# Designing a minibinder against CutA

How can a small helical protein grip a surface that mixes exposed hydrocarbon, charges of both signs and open backbone groups? Nonpolar patches need covering, while every polar group that loses its water needs a new partner. This was the problem posed by a site on the bacterial divalent-cation tolerance protein CutA.

Target sequence: MRDAFWVYVTAENEAEAKLIAKTVVEERLAACANLLGGIQSIYWWEGKVCEGEEVALVLKTSNARKTELIDRIKQLHSYDCPCIVCLPIADGNPGFLSWIAAETS

Starting binder, 79 residues: SRGAREARELGREVREGVRAVEENLEASPERRAQVAQYIRDLIVKANQQIKATKDDPALYRINRELRAQLLEAIAEIQQ

Co-folded model of the target and the binder:
Amino acid sequence: MRDAFWVYVTAENEAEAKLIAKTVVEERLAACANLLGGIQSIYWWEGKVCEGEEVALVLKTSNARKTELIDRIKQLHSYDCPCIVCLPIADGNPGFLSWIAAETS
Amino acid sequence: SRGAREARELGREVREGVRAVEENLEASPERRAQVAQYIRDLIVKANQQIKATKDDPALYRINRELRAQLLEAIAEIQQ
């Protein structure tokens, strides 16, 4: 059973990314956060291709916390429809995967 | 007018929150965490108001500026 998730989030700026990361880790909704830094985004919006700058971050969490994590990020995020996508972790260092579950219990 | 009243109320709350951060930068970890939680709750409120005023450029701008102040405040108290 897949119990751990890699969660990709984009934030409007670095302050928002740090807010999200610190909040969800402190609340045990994620075991850790990696702030990846600035990215350039190219996306469709209102029938046009737009460009913008954002900040990317990755969270690691358990299946038990995944839905609550998504909801909390939505509250903290300025966008109506923020990028929050979960990828099940297929395999990895067993000790690290166990640690994710332990810290989000 | 409802949006304007809510923006003024949030403005008062933001000023109180910024003052609370300034007064507690060297407080205990527990006290700083309490202030940070208050600021986070205000950020959530600001986000709701930004989304609710997206079609009113003046109120949208005001609410985004209030949110920016809260982001600065929480960064200070959590460093």
């Amino acid at each position: 059973m897949r119990d751990a998730f890699w969660v990709y989030v984009t934030a409007e700026n670095e302050a928002e990314a740090k807010l999200i990361a610190k909040t969800v880790v402190e609340e045990r909704l994620a075991a850790c956060a990696n702030l990846l830094g600035g990215i350039q985004s190219i996306y469709w919006w209102e029938g046009k291709v737009c460009e913008g700058e954002e900040v990317a971050l990755v969270l690691k969490t358990s299946n038990a916390r995944k839905t609550e994590l998504i909801d909390r990020i939505k509250q903290l995020h300025s966008y109506d429809c923020p990028c929050i996508v979960c990828l099940p972790i297929a395999d990895g260092n067993p000790g690290f995967l166990s640690w994710i579950a332990a810290e989000t219990s | 007018s409802r949006g304007a009243r809510e923006a003024r109320e949030l403005g008062r709350e933001v000023r109180e929150g910024v003052r609370a951060v300034e007064e507690n930068l060297e407080a205990s970890p527990e006290r700083r965490a309490q202030v940070a939680q208050y600021i986070r709750d205000l950020i959530v409120k600001a986000n709701q108001q930004i989304k609710a005023t997206k079609d009113d450029p003046a109120l949208y701008r005001i609410n985004r500026e209030l949110r920016a102040q809260l982001l600065e405040a929480i960064a200070e108290i959590q460093q």

Every structure and binding effect described here was predicted by computation, not measured.

The binder faced CutA with its second and third helices. Its Ile43, Leu71 and Ile74 gathered around target Leu19, while its Asn47, Lys51 and Arg67 hydrogen-bonded to the target backbone between Gln75 and Tyr79, where a helix gave way to a loop. Salt bridges reached target Glu12, Glu16, Glu26 and Asp80. This design was the first running best.

## N47Y/L71M

N47Y in helix 2 and L71M in helix 3 were together predicted to diminish binding greatly. Binder Asn47 had hydrogen-bonded to the backbone of target Gln75, Leu76 and His77, and binder Leu71 had rested against target Ala15 and Leu19. The variant had no reliable docked structure. A tyrosine ring may have been too bulky so near the backbone, though either change could have been responsible.

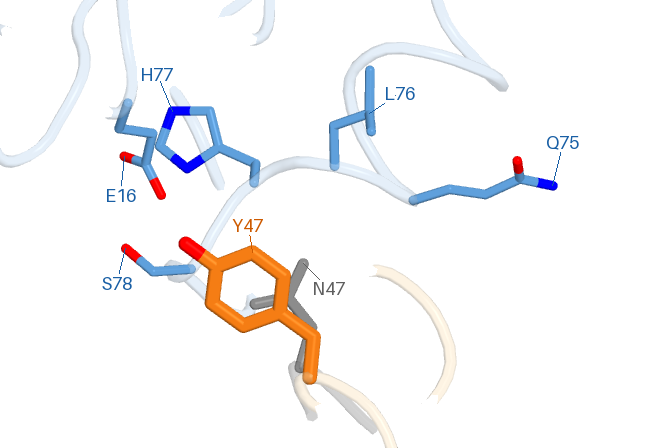
N47Y beside target Glu16 and Gln75 to Ser78, with the old side chain gray, the new one orange and target residues blue. The close-ups each come from a single predicted structure, whose polar contacts are dashed; the text follows the consensus of the predictions, so the two can differ.

## I43V/N47H

The helix 2 pair I43V/N47H came out far behind the starting design in the prediction. Its placement was too uncertain to assign contacts. Valine shortened a side chain that had touched target Leu19, and histidine put a ring in place of the backbone-binding amide. Either could have spoiled the fit.

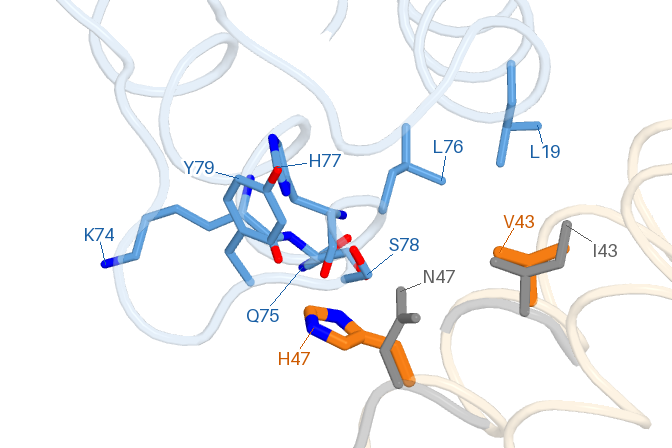
N47H and I43V with target Leu19 and Lys74 to Tyr79.

## V44G/L71F

For V44G/L71F, the predicted effect was strongly negative, and no dependable binding arrangement emerged. Glycine removed the helix 2 side chain that had lain against target Gln75, and it generally destabilizes helices. Phenylalanine may also have crowded target Ala15 and Leu19, where leucine had fitted.

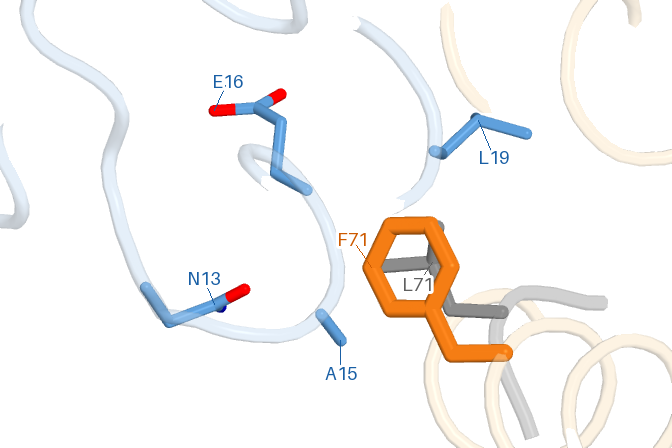
L71F near target Asn13, Ala15, Glu16 and Leu19.

## I43F/V44N

I43F/V44N was a much poorer predicted binder. The original side chains had met target Leu19 and Gln75, respectively, but the variant could not be positioned with confidence. Added bulk at 43 and added polarity at 44 were both plausible causes.

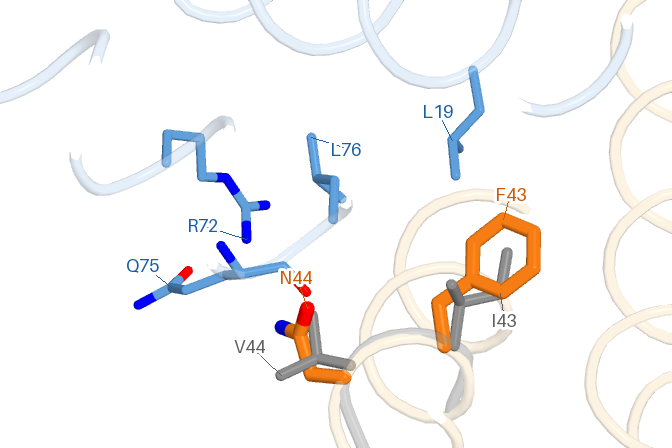
V44N and I43F laid onto the earlier design's pose, with target Leu19, Arg72, Gln75 and Leu76.

## R67K

With R67K alone, in helix 3, predicted affinity decreased sharply. Arginine had formed a salt bridge with target Glu16, hydrogen-bonded to the backbone of Leu76 and leaned on Ser78. Lysine kept only the salt bridge, although binder Lys51 picked up contact with target Ser78. Charge alone was apparently insufficient: the broad guanidinium group could span partners that a single amine did not.

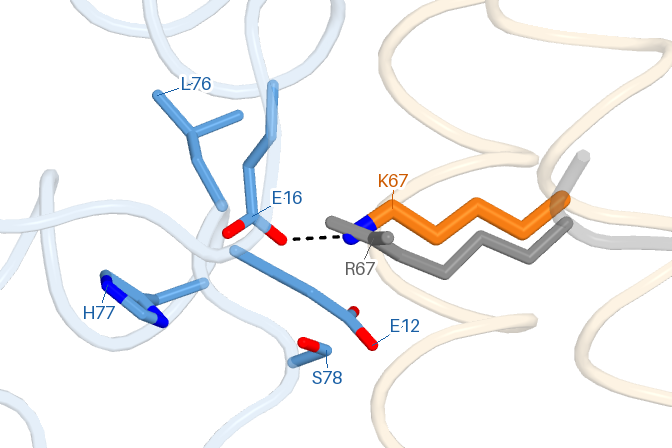
R67K among target Glu12, Glu16, Leu76, His77 and Ser78.

## R40K/Q78E

R40K in helix 2 with Q78E in helix 3 came out ahead in the prediction and became the running best. Binder Lys40 retained the contact with target Thr23 and the salt bridge to Glu26. It no longer touched target Leu19, but it also avoided arginine's close approach to the positive target Arg72.

Binder Glu78 lay against target Lys22, as glutamine had, while bringing a negative charge near target Glu26. Relief of repulsion at 40 may have outweighed that cost, but neither change was tested alone.

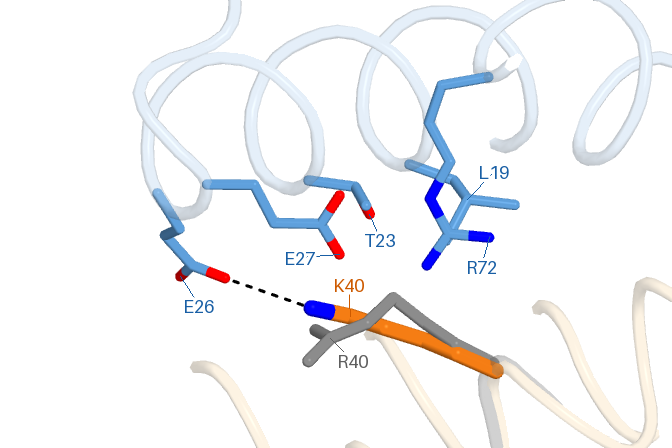
R40K with target Leu19, Thr23, Glu26, Glu27 and Arg72.

## K51R

K51R, in helix 2, left predicted binding about level. In the running best, Lys51 hydrogen-bonded to the backbone of target Lys74 and His77 and touched Asp80. Arginine preserved these contacts, adding a bond to the target Tyr79 backbone and a salt bridge with Asp80. Binder Glu78 also gained a backbone hydrogen bond to target Lys22. The extra contacts did not explain the unchanged result, and lysine stayed.

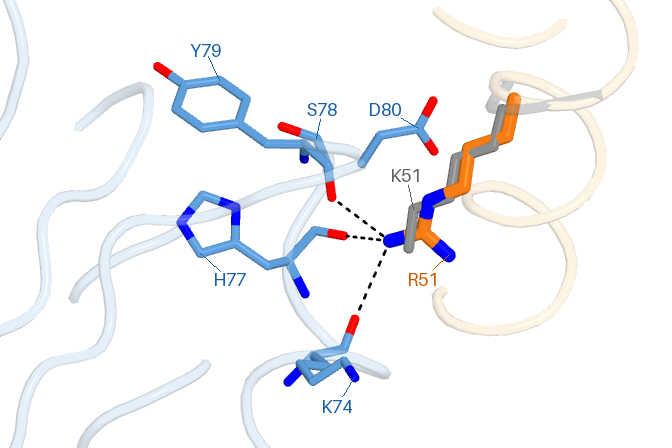
K51R beside target Lys74 and His77 to Asp80.

## R64K/R67Y

The helix 3 changes R64K/R67Y were predicted to boost binding, and both were carried forward. Binder Lys64 maintained the salt bridge to target Glu12. Binder Tyr67 exchanged the salt bridge with target Glu16 for a hydrogen bond and close packing, while keeping the Leu76 backbone bond and the Ser78 contact. Elsewhere, binder Ile43 reached target Leu76, and binder Asn47 and Lys51 reached target Ser78.

Read alongside R67K, this suggested that spanning the site mattered more at 67 than carrying a charge. The contribution of R64K remained unresolved.

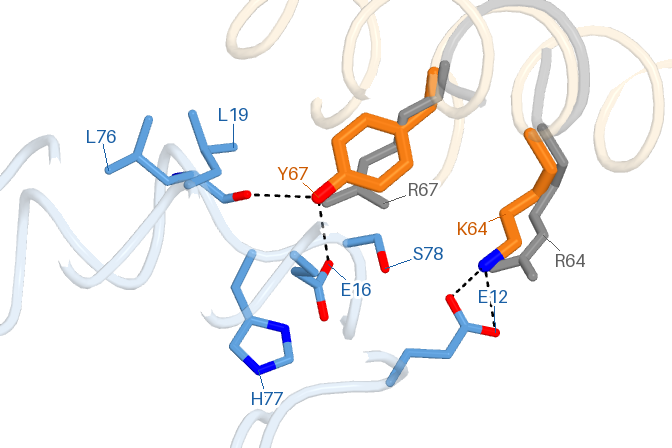
R67Y and R64K with target Glu12, Glu16, Leu19 and Leu76 to Ser78.

## V44Y/I74A

V44Y/I74A fell far behind the running best in the prediction. Binder Tyr44 still met target Gln75, but Ala74 in helix 3 only grazed target Leu19, and binder Lys51 lost its contact with target Ser78. Uncovering the leucine was a likely cost, although the larger residue at 44 may have contributed.

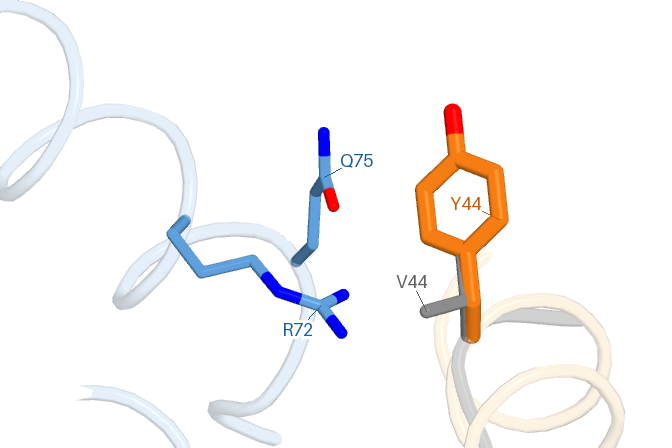
V44Y next to target Arg72 and Gln75.

## N47T

Predicted affinity increased with N47T, which joined the running best. Asparagine had made hydrogen bonds to the backbone of target Gln75, Leu76 and His77 and touched Ser78. Threonine kept the Gln75 bond and instead nestled against Leu76 and His77, while binder Lys51 lost contact with target Ser78. Threonine's compact pairing of a hydroxyl and a methyl group probably suited this partly nonpolar spot, even at the price of hydrogen bonds.

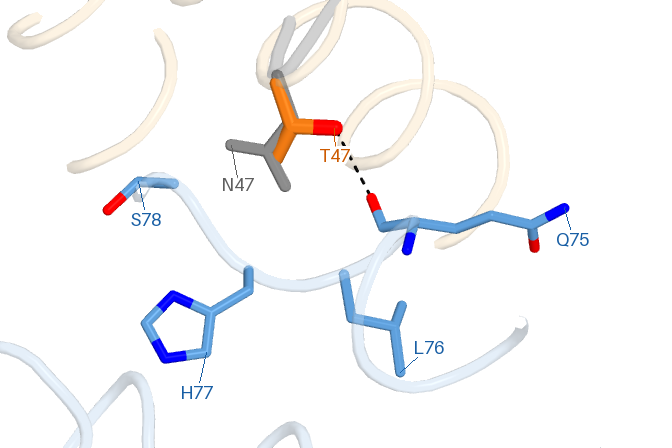
N47T against target Gln75, Leu76, His77 and Ser78.

## I43Q/K51L

The predicted effect of I43Q/K51L was heavily negative, with no trustworthy complex to inspect. Glutamine introduced a polar group where isoleucine had covered target Leu19. Leucine's side chain could not replace lysine's hydrogen bonds to the backbone of target Lys74 and His77. Both mismatches may have mattered.

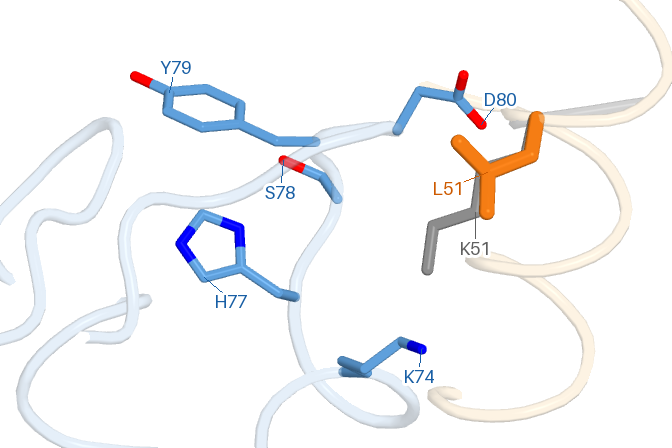
K51L laid onto the earlier design's pose, near target Lys74 and His77 to Asp80.

## I43L/I50E

I43L/I50E, both in helix 2, made a far poorer predicted binder whose docking was uncertain. Binder Ile43 had contacted target Leu19, whereas Ile50 had only brushed target Ser78. Altered branching at 43 or a new charge at 50 could have been responsible, but the old contacts did not settle which.

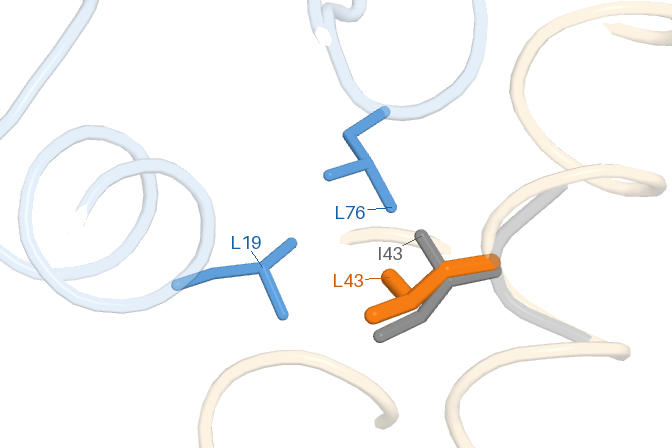
I43L laid onto the earlier design's pose, with target Leu19 and Leu76.

## I50K/E78P

I50K/E78P was predicted to diminish binding severely. Binder Lys50 and Lys51 gained hydrogen bonds to the backbone of target Ser78 and Tyr79, respectively. However, Pro78 had no lasting target contact, where glutamate had packed against target Lys22 and made a backbone hydrogen bond to it. Binder Thr47 and Tyr67 also lost packing against target His77 and Glu16, respectively. Proline may have distorted the end of helix 3, though its effect was not isolated.

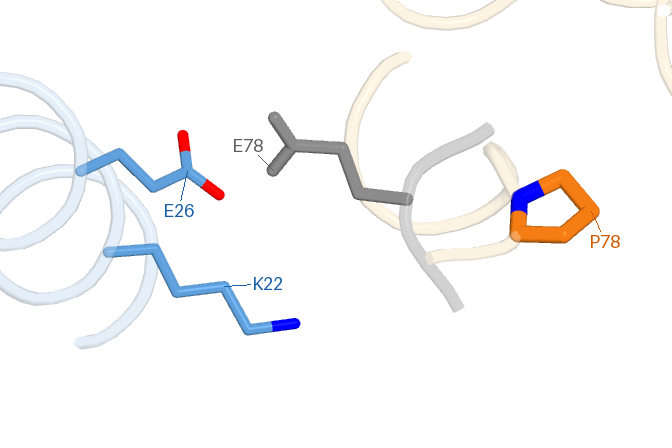
E78P near target Lys22 and Glu26.

## K51Q

K51Q came out behind in the prediction. Glutamine still touched target Asp80, but bonded to the backbone of Ser78 instead of Lys74 and His77. Since arginine had been tolerated, this position seemed to prefer a long, positive donor, which suits the exposed carbonyls at the end of a target helix.

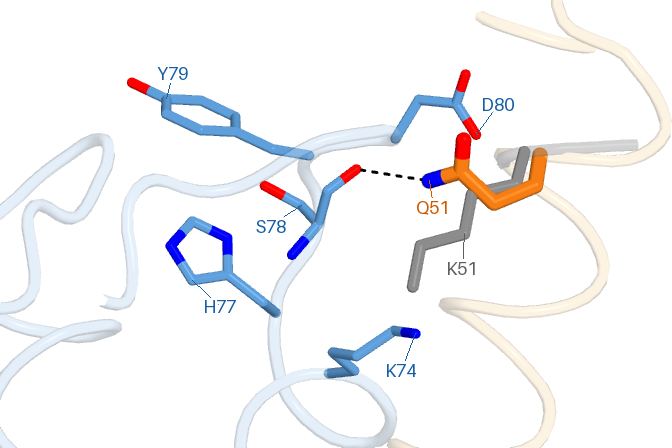
K51Q beside target Lys74 and His77 to Asp80.

## T47M/E78N

With T47M/E78N, predicted affinity decreased steeply, and the binder found no convincing placement. Methionine lacked threonine's hydroxyl for bonding to the target Gln75 backbone and needed more room. Asparagine shortened the side chain that had met target Lys22. Crowding at 47 would fit the tyrosine and histidine results, but each of these variants carried a second change.

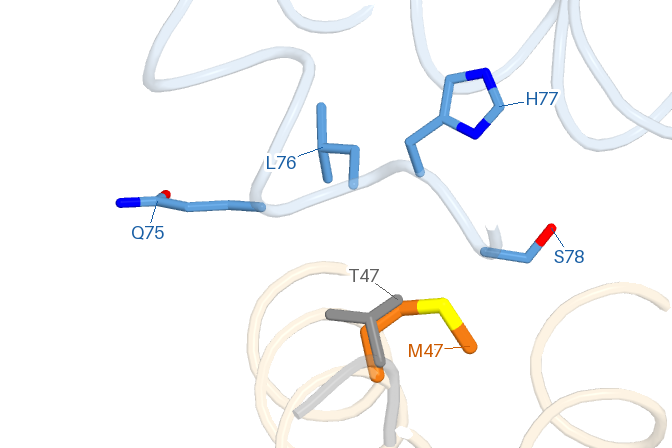
T47M with target Gln75, Leu76, His77 and Ser78.

## K40N/L71H

K40N/L71H was a much poorer predicted binder than the running best. Binder Asn40 hydrogen-bonded to target Arg72, giving up the Thr23 contact and Glu26 salt bridge. Binder His71 touched target Ala15, Glu16 and Leu19, just as leucine had, but with a more polar surface. The lost charge pair, a weaker hydrophobic match or both could account for the result.

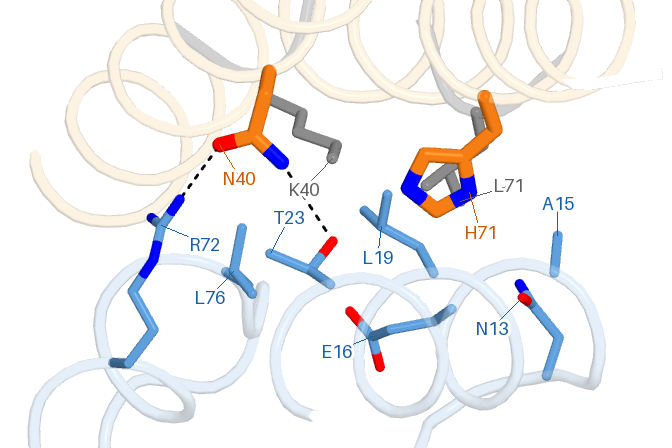
L71H and K40N with target residues including Ala15, Glu16, Leu19, Thr23 and Arg72.

## The final design

The best design carried R40K/N47T/R64K/R67Y/Q78E and came out far ahead of the start in the prediction, with a confidently modelled interface.

Final sequence: SRGAREARELGREVREGVRAVEENLEASPERRAQVAQYIKDLIVKATQQIKATKDDPALYRINKELYAQLLEAIAEIEQ

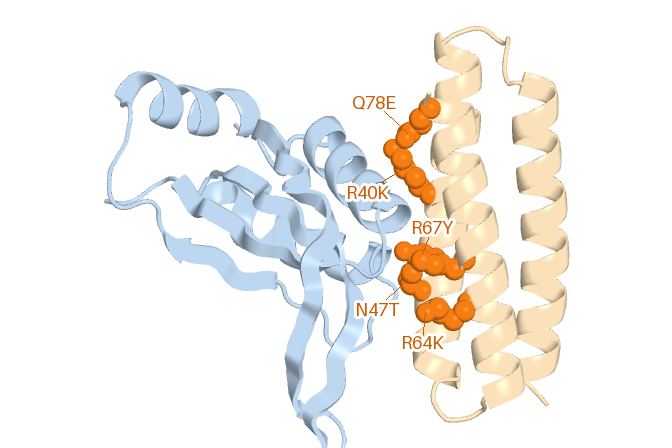
The whole final complex, with the target pale blue, the binder pale orange and side chains that differ from the start as orange spheres.

## What CutA wants from a binder

The predictions favored aliphatic cover for target Leu19, supplied by binder Ile43, Leu71 and Ile74, with Val44 against target Gln75. Along the target's exposed backbone, they favored a compact threonine at binder position 47, lysine or arginine at 51, and a side chain at 67, such as tyrosine, able to link target Glu16 with Leu76 and Ser78. At the rim, binder Lys40, Lys54 and Lys64 paired with target Glu26, Asp80 and Glu12, respectively, and binder Glu78 met target Lys22.

The predictions disfavored lysine at 67 and glutamine at 51. Paired changes also argued, less directly, against bulk at 47, smaller, aromatic or polar replacements around target Leu19, charges at 50 and proline at 78. Overall, they rewarded side chains that matched the local shape and polarity, and extra hydrogen bonds alone did not assure a gain.